# Designing a minibinder against an MtnX-like phosphatase

The target is an MtnX-like HAD-IB family phosphatase from a Chloroflexota bacterium.

Target sequence: MTPAIFIDFDGTIVPYDVEFEIFKKFGGEDKAGDVVARWERKELNVPERLTLGFTALREAGVKKSQLDKFLKEVPLDPSFPAFLDFLHRQNWQHAILSDGLVWYIEGVFKKHKLDLPLIISNDIDFENNWRLSFPHHNGDCSSCRQCAACKRYPIREAKAWSDLVVLITDGRADRWAAIECDVVFAKEPLLSTLKLWKKPRKVFAFENFEDVEKELTKLGGG

Starting binder sequence: MRRRTYYAVTVEADELARRLGLRAAEAVRNGDGPFWFVRQNRDGREYDSLYFRTEADAERFLARLR

The two are predicted to dock like this:
């Protein structure tokens, strides 16, 4: 058995959306803070949200060092480190799959002294005028044009070499990626949506990564 | 500064097939070096990003393409 395990970051490994907390903490109401409100009003896609938000922070004089200091305050689910160890012991392939930024995901992992897994997400280059780039953006998949890192494509590519594709996520935006998987661990409202759709065939609720490990142990026969 | 537990090699998908007779999925499935791959489309061309656990594994794979 050759699992491919995809793990969402914001709201799944950490209790909130780190990008939005940055915008709220360091942005003014008519600058980066406004980006969150515009996103909630459905006025932006993810590339626009990231670009406008981080550009506004830079123009307001926010320093990378201030953002890095904030990342040291971000907690993670206390069950996650043991889950990561479990995946390593099983020699099961896994990746973080996120529409956030590699930089802050790495920052949180480093703060908590975790080895960095493969991270499939978006990039910011603070040394090049805070330039955003989206190496996992797929124009053909983006018929909805919402994602910067399209989650469906890495999942589909993993099916070419894996016999068990798993997604662990809290987010309703992930419903289209979720139906491509063999197994999904979900929270509400995504959980109810997937059960109504009867796809994928195996959908589990979870509160933390102990729940996930328990179910994955049954599937792996060990 | 690099803090990842993996190393990436990006190649044109056709070059991999031409040079090695090997698809990225087969390389991962057979344990031929990379542990993961992601396909990208850039400027109308297909690329495979192959991910390796060590720099030495990535270098050994690259040597096969030379």
């Amino acid at each position: 058995m050759t699992p491919a395990i995809f793990i969402d970051f914001d709201g799944t490994i950490v209790p909130y959306d780190v990008e939005f907390e940055i915008f709220k903490k360091f942005g003014g109401e008519d600058k980066a803070g406004d980006v969150v409100a515009r996103w909630e009003r459905k006025e932006l896609n993810v590339p626009e949200r990231l670009t406008l938000g981080f550009t506004a922070l830079r123009e307001a004089g926010v320093k990378k060092s201030q953002l890095d200091k904030f990342l040291k305050e971000v907690p993670l689910d206390p069950s996650f480190p043991a889950f990561l160890d479990f995946l390593h012991r099983q020699n099961w392939q896994h990746a973080i799959l996120s529409d956030g930024l590699v930089w802050y995901i790495e920052g949180v992992f480093k703060k908590h002294k975790l080895d960095l897994p493969l991270i499939i997400s978006n990039d910011i280059d603070f040394e090049n005028n805070w330039r955003l780039s989206f190496p996992h953006h797929n124009g053909d998949c983006s018929s909805c044009r919402q994602c910067a890192a399209c989650k469906r494509y890495p999942i589909r590519e993993a099916k070419a070499w894996s016999d068990l594709v798993v997604l662990i996520t809290d987010g309703r935006a992930d419903r289209w990626a979720a139906i491509e998987c063999d197994v999904v661990f979900a929270k509400e409202p995504l959980l109810s949506t997937l059960k109504l759709w009867k796809k994928p065939r195996k959908v589990f609720a979870f509160e933390n990564f102990e729940d996930v490990e328990k179910e994955l142990t049954k599937l792996g026969g060990g | 500064m690099r803090r990842r537990t993996y190393y990436a090699v990006t190649v044109e998908a056709d070059e991999l097939a031409r040079r090695l007779g090997l698809r990225a999925a087969e390389a991962v499935r057979n344990g031929d070096g990379p542990f993961w791959f992601v396909r990208q489309n850039r400027d109308g061309r297909e690329y495979d990003s192959l991910y390796f656990r060590t720099e030495a594994d990535a270098e050994r794979f690259l040597a096969r393409l030379r």

All structures and outcomes here come from computational predictions assessed at the binding interface, not from measurements.

## Round 1: A25Q, V28L, R29I and F37G

With A25Q, V28L, R29I and F37G, predicted binding is far weaker than for the starting design, our reference until a variant improves on it. In the reference, binder Ala25 and Arg29 meet target Ala160, while binder Val28, Arg29 and Phe37 gather around target Trp161. The variant cannot be placed reliably. Glycine removes an aromatic ring and may loosen the binder's second strand, but no single substitution can be blamed.

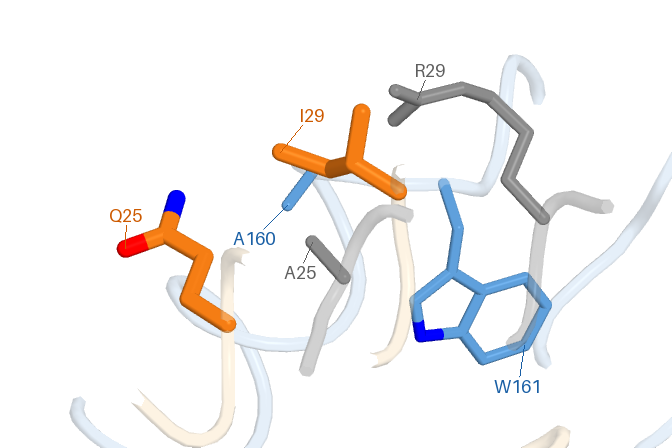
A25Q and R29I near target Ala160 and Trp161, with old side chains gray, new ones orange and target residues blue. Each close-up shows one of several predicted models, with close polar atoms joined by dashes; some don't hold up in repeat predictions, and the text doesn't count them.

## Round 2: A24P

A24P comes out far behind in the prediction. Binder Ala24 sits in the second helix without a lasting target contact, and the variant's binding position is uncertain. Proline restricts the backbone and could shift neighboring interface residues in this sequence, although the contacts do not establish a cause.

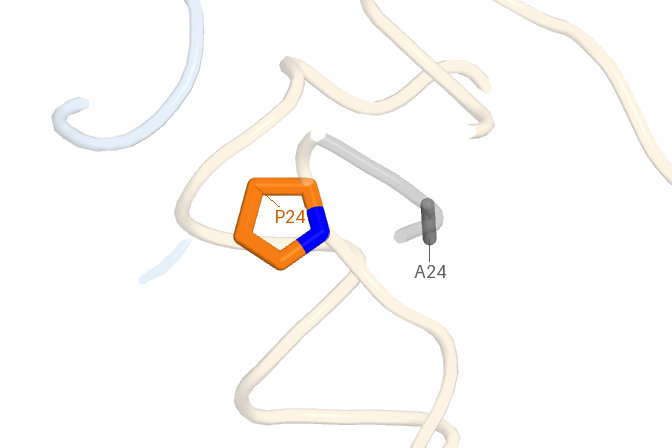
A24P overlaid on the reference pose, with no target residue close enough to draw.

## Round 3: Y6F, W36N, F37Y and Q40M

Predicted affinity falls sharply with Y6F, W36N, F37Y and Q40M. In the reference, Trp36 on the binder's second strand nestles among target Ala4, Phe6, Gln93, His94, Ala95, Leu118 and Trp161. Small, polar asparagine probably suits this largely nonpolar pocket poorly. The variant has no dependable docking, however, and the other substitutions may contribute.

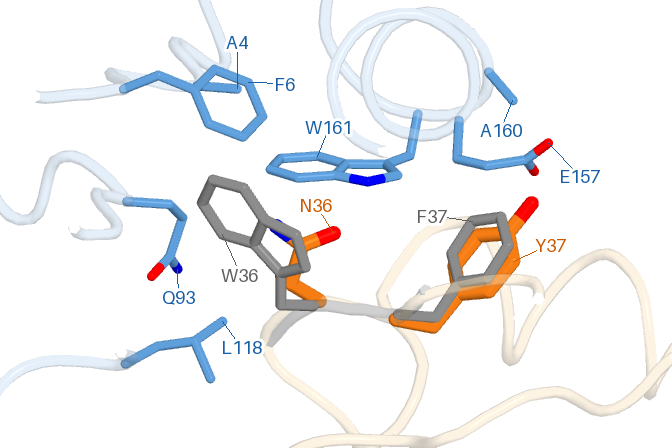
W36N and F37Y overlaid on the reference pose, near target Phe6, Leu118, Glu157 and Trp161.

## Round 4: R4K, R29K and R39D

Together, R4K, R29K and R39D are predicted to destabilize the complex greatly. Binder Arg4 originally forms a salt bridge with target Glu106, and binder Arg39 lies against target Glu157. The new contacts are unresolved. The lysines preserve charge but alter hydrogen-bond geometry, while aspartate may be repelled by the nearby glutamate.

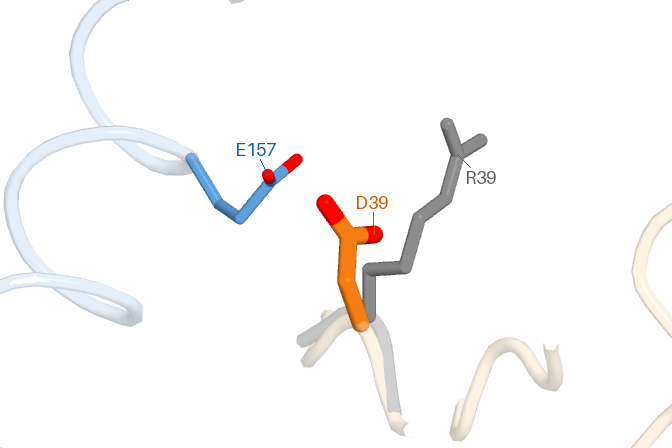
R39D overlaid on the reference pose, beside target Glu157.

## Round 5: R4E, F37W and R39I

The variant carrying R4E, F37W and R39I is predicted to bind much worse, and it finds no reliable orientation. Reversing the charge at binder position 4 would turn attraction to target Glu106 into repulsion. Tryptophan may also crowd the space that binder Phe37 occupies beside target Glu157 and Trp161.

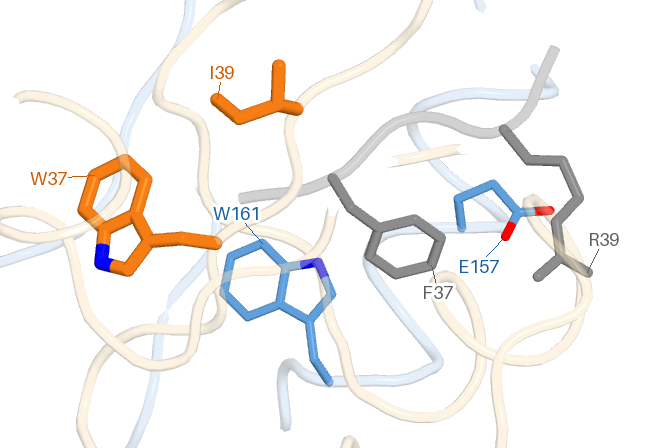
F37W and R39I overlaid on the reference pose, near target Glu157 and Trp161.

## Round 6: W36Y, F37N and Q40M

W36Y, F37N and Q40M leave predicted binding far weaker. Binder Gln40 only grazes target Pro135 and His136, so suspicion falls more on replacing binder Trp36 and Phe37, which both contact target Trp161. Their replacements offer less nonpolar surface, though without a trustworthy pose this explanation remains an inference.

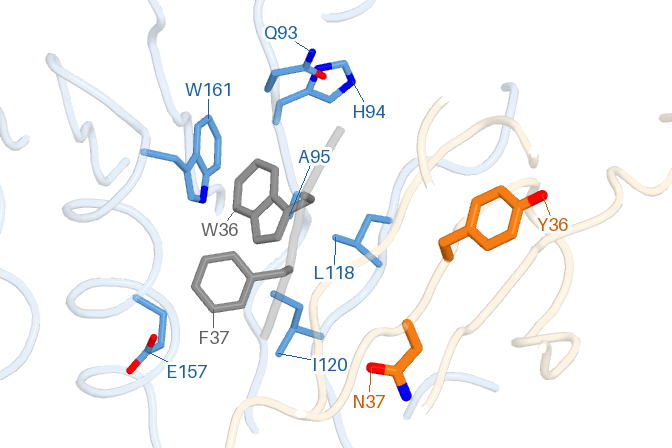
W36Y and F37N overlaid on the reference pose, near target Gln93, Leu118, Glu157 and Trp161.

## Round 7: A58M

Predicted affinity rises with A58M, and this variant becomes the reference. Position 58 lies in the binder's third helix, where neither residue makes a persistent target contact. Methionine might improve packing within the binder, but the interface does not explain the gain.

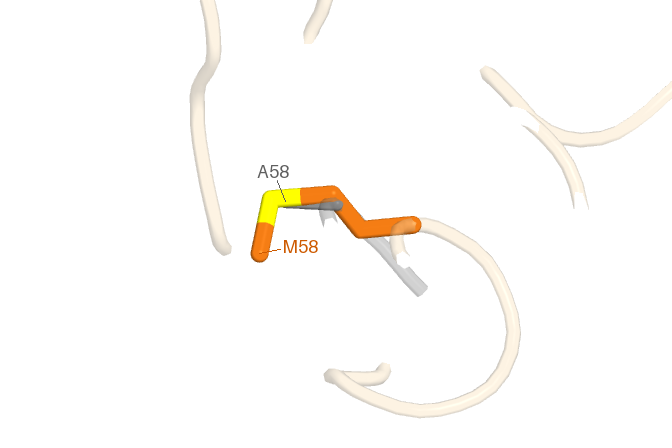
A58M, with no target residue near enough to show.

## Round 8: Q40R

Q40R is predicted to bind much worse than the reference. On the binder's second strand, arginine only brushes target Pro135 and His136, just as glutamine does. It adds length and positive charge without gaining a firm contact, and the size of the loss is unexplained.

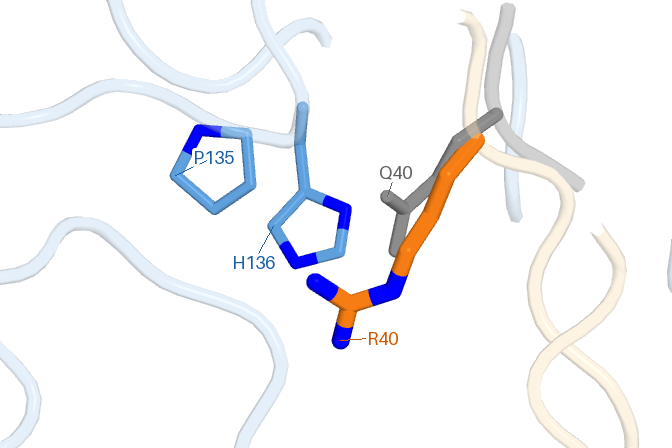
Q40R beside target Pro135 and His136.

## Round 9: F35H

With F35H, predicted affinity falls steeply. Binder His35 still rests against target Gln93, as phenylalanine does, but the backbone hydrogen bond between binder Thr5 and target Leu116 disappears. This suggests that a change on the second strand can disturb the seating of the binder's N-terminal loop.

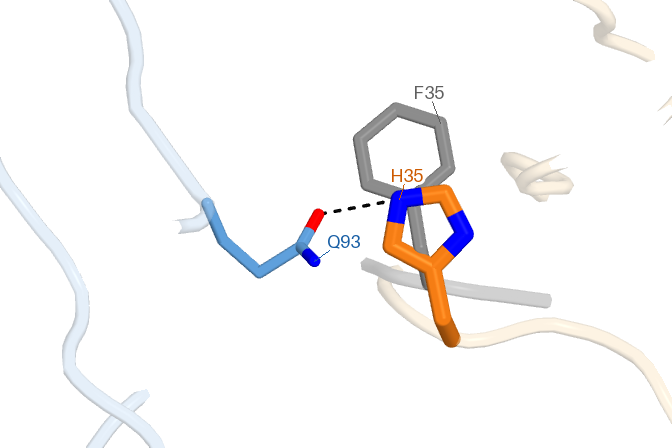
F35H beside target Gln93.

## Round 10: R2F, F35A, Y51W and R53L

The combination R2F, F35A, Y51W and R53L comes out far behind in the prediction, with no clear binding mode. In the reference, binder Arg2 touches target Lys110, binder Tyr51 meets target Leu118, and binder Phe35 and Arg53 both engage target Gln93. Alanine offers less surface and leucine cannot reproduce arginine's hydrogen bond, so a poorer fit around Gln93 is one possible cause.

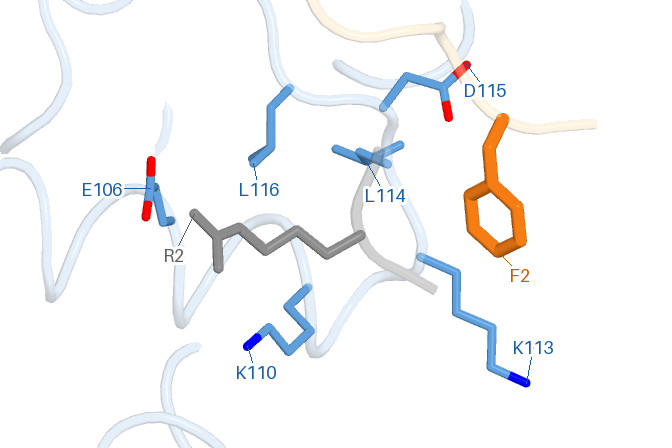
R2F overlaid on the reference pose, near target Glu106, Lys110 and Leu116.

## Round 11: R4I, V28Y, R29W and F37Y

Predicted binding is much weaker after R4I, V28Y, R29W and F37Y. Isoleucine cannot keep binder Arg4's salt bridge to target Glu106. The other substitutions all put bulkier side chains around target Trp161 and may overcrowd it, although the variant's placement is too uncertain to tell.

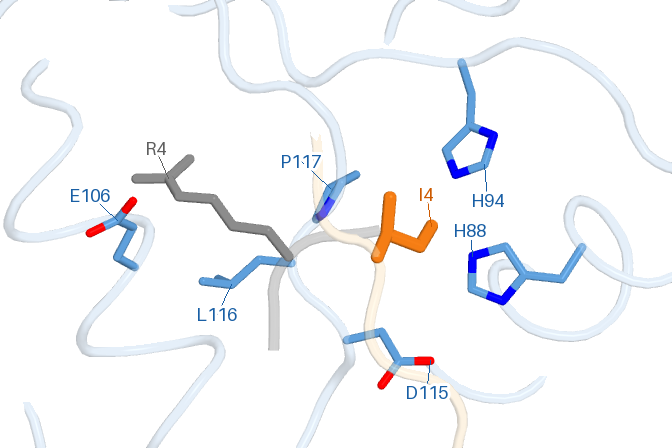
R4I with target His88, His94, Glu106, Asp115, Leu116 and Pro117.

## Round 12: A24P, F35Q, Q40R and R42I

Together, A24P, F35Q, Q40R and R42I are predicted to stabilize the complex, and they join A58M in the reference. Binder Arg40 now lies against target Pro135 and His136 and hydrogen-bonds to the histidine, while binder Ile42 gains a glancing contact with Pro135. Nearby, binder Asn41 forms a backbone hydrogen bond with target Pro135, and binder Asp43 gains a salt bridge to target Arg131.

Binder Gln35 stays against target Gln93, though binder Arg53 loses its hydrogen bond there, and binder Pro24 has no lasting target contact. Closer engagement at the end of the second strand plausibly explains the gain. Both A24P and Q40R fare badly alone, so their effects appear to depend on the surrounding sequence.

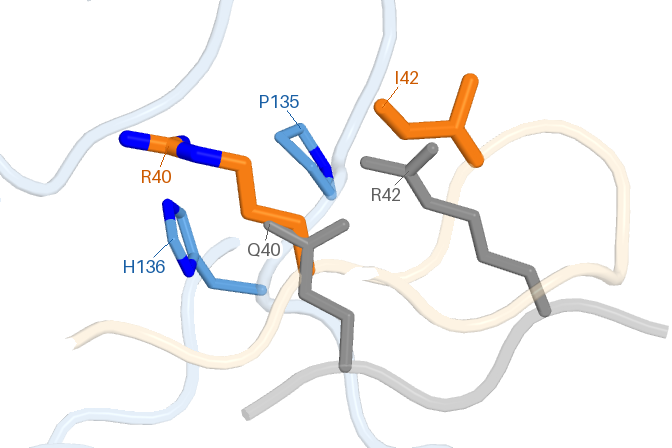
Q40R and R42I beside target Pro135 and His136.

## Round 13: W36V, V38Q and Y51M

W36V, V38Q and Y51M cause a large fall in predicted affinity, leaving the binder without a settled position. In the reference, binder Trp36 and Tyr51 cover target Leu118, and binder Val38 meets target Ile120. Removing both rings and introducing a polar amide probably leaves this hydrophobic patch poorly covered.

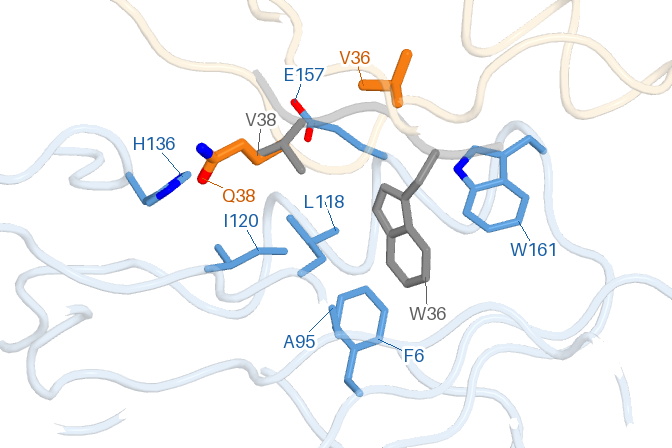
W36V and V38Q overlaid on the reference pose, near target Phe6, Leu118, Ile120 and Trp161.

## Round 14: R2L, V28W, Q35L and R53T

With R2L, V28W, Q35L and R53T, the design is predicted to bind far worse, and its contacts cannot be assigned. Tryptophan may be too large where binder Val28 meets target Trp161. Threonine may also be too short to keep the hydrogen bond that binder Arg53 makes to target Asn91 in the reference.

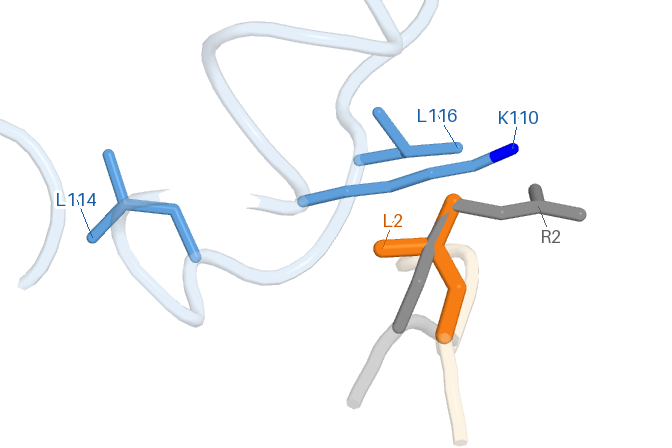
R2L with target Lys110, Leu114 and Leu116.

## Round 15: A8K

A8K leaves predicted binding about the same, and the reference stays as it is. Neither alanine nor lysine at this position in the binder's first strand consistently reaches the target, which fits the neutral result.

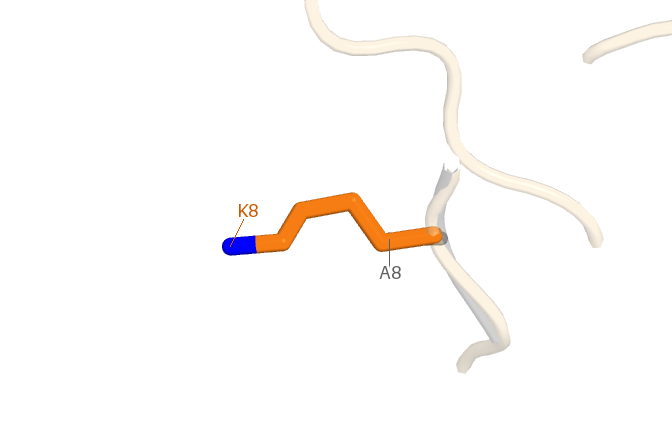
A8K, with no target residue within drawing range.

## Round 16: Q35R, F37A, R40Y and N41H

Q35R, F37A, R40Y and N41H are predicted to destabilize the complex severely, and no reliable arrangement emerges. Alanine removes the binder Phe37 ring from target Glu157 and Trp161, and tyrosine may not reproduce binder Arg40's hydrogen bond to target His136. Binder Asn41 bonds through its backbone, so its replacement is harder to interpret.

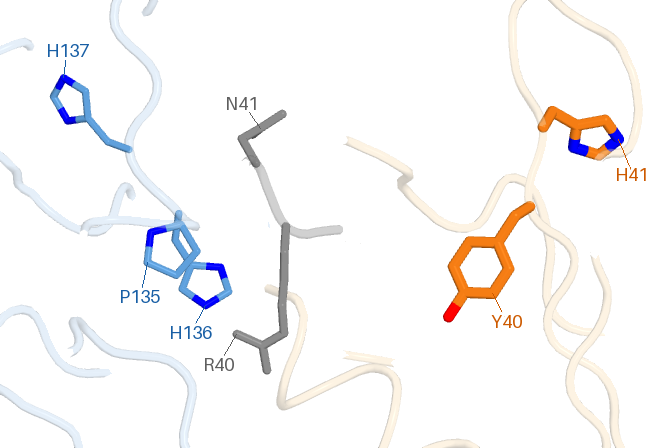
R40Y and N41H overlaid on the reference pose, near target Pro135, His136 and His137.

## Round 17: R2E, A8K and A17L

The variant with R2E, A8K and A17L comes out ahead in the prediction and becomes the reference. Binder Arg2 places a positive charge against target Lys110, whereas Glu2 forms a salt bridge with that lysine and also touches target Leu116. Binder Lys8 and Leu17, the latter in the first helix, make no consistent target contact. Charge pairing is the likeliest explanation, since A8K alone is neutral, but A17L may contribute.

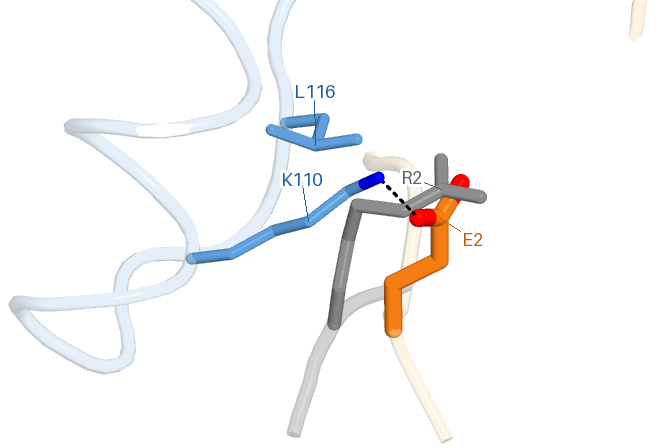
R2E beside target Lys110 and Leu116.

## Round 18: W36F

Predicted binding is weaker with W36F, so the reference keeps tryptophan. Binder Phe36 retains most of the pocket contacts but no longer reaches target Ala4. Binder Gln35 also loses a hydrogen bond to target Gln93, while binder Arg53 comes to rest against target Asn91. The smaller ring probably fills the pocket less completely.

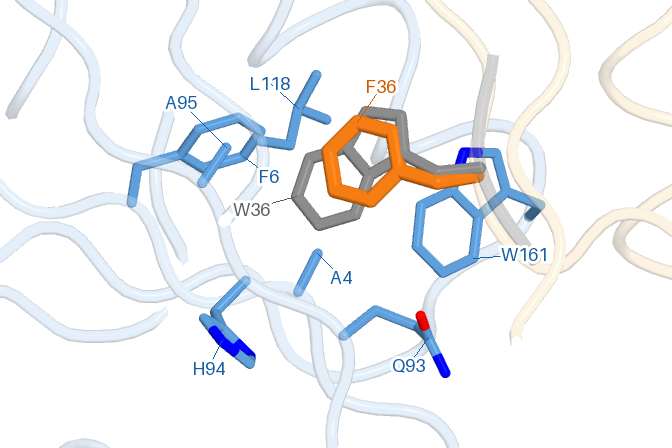
W36F among target Ala4, Phe6, Gln93, His94, Ala95, Leu118 and Trp161.

## What the target wants from a binder

The best design is the reference from round 17, which carries R2E, A8K, A17L, A24P, F35Q, Q40R, R42I and A58M. It is predicted to bind far better than the starting design, with a confidently modelled interface.

Final binder sequence: MERRTYYKVTVEADELLRRLGLRPAEAVRNGDGPQWFVRRNIDGREYDSLYFRTEADMERFLARLR

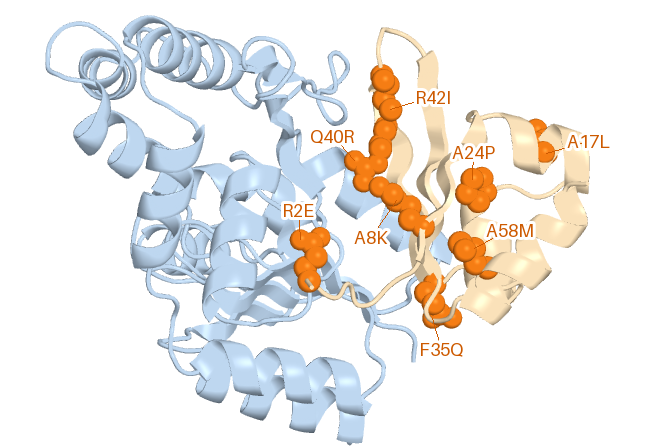
The final complex, with the target pale blue, the binder pale orange and side chains that differ from the start as orange spheres.

The predictions favor a hydrophobic center built on the binder's second strand. Binder Trp36 fills the pocket around target Phe6, Leu118 and Trp161, where even phenylalanine does less well. Binder Val38 and Tyr51 cover the patch formed by target Leu118 and Ile120. Binder Phe37, Arg29 and the compact Val28 surround target Trp161, although their replacements are tested only in combinations.

Around this center, the predictions favor complementary charges: binder Glu2, Arg3, Arg4 and Asp43 pair with target Lys110, Asp115, Glu106 and Arg131, respectively. Binder Gln35 and Arg40 supply hydrogen bonds to target Gln93 and His136, with Arg40 favored only alongside other substitutions. Backbone hydrogen bonds tie the binder's N-terminal loop to target Leu116 and its second strand to target Pro135.

The predictions argue against shrinking the binder's aromatic residues at positions 36 and 37, crowding target Trp161, or giving up the salt bridge to target Glu106. They also caution against dismissing a substitution after testing it in only one sequence.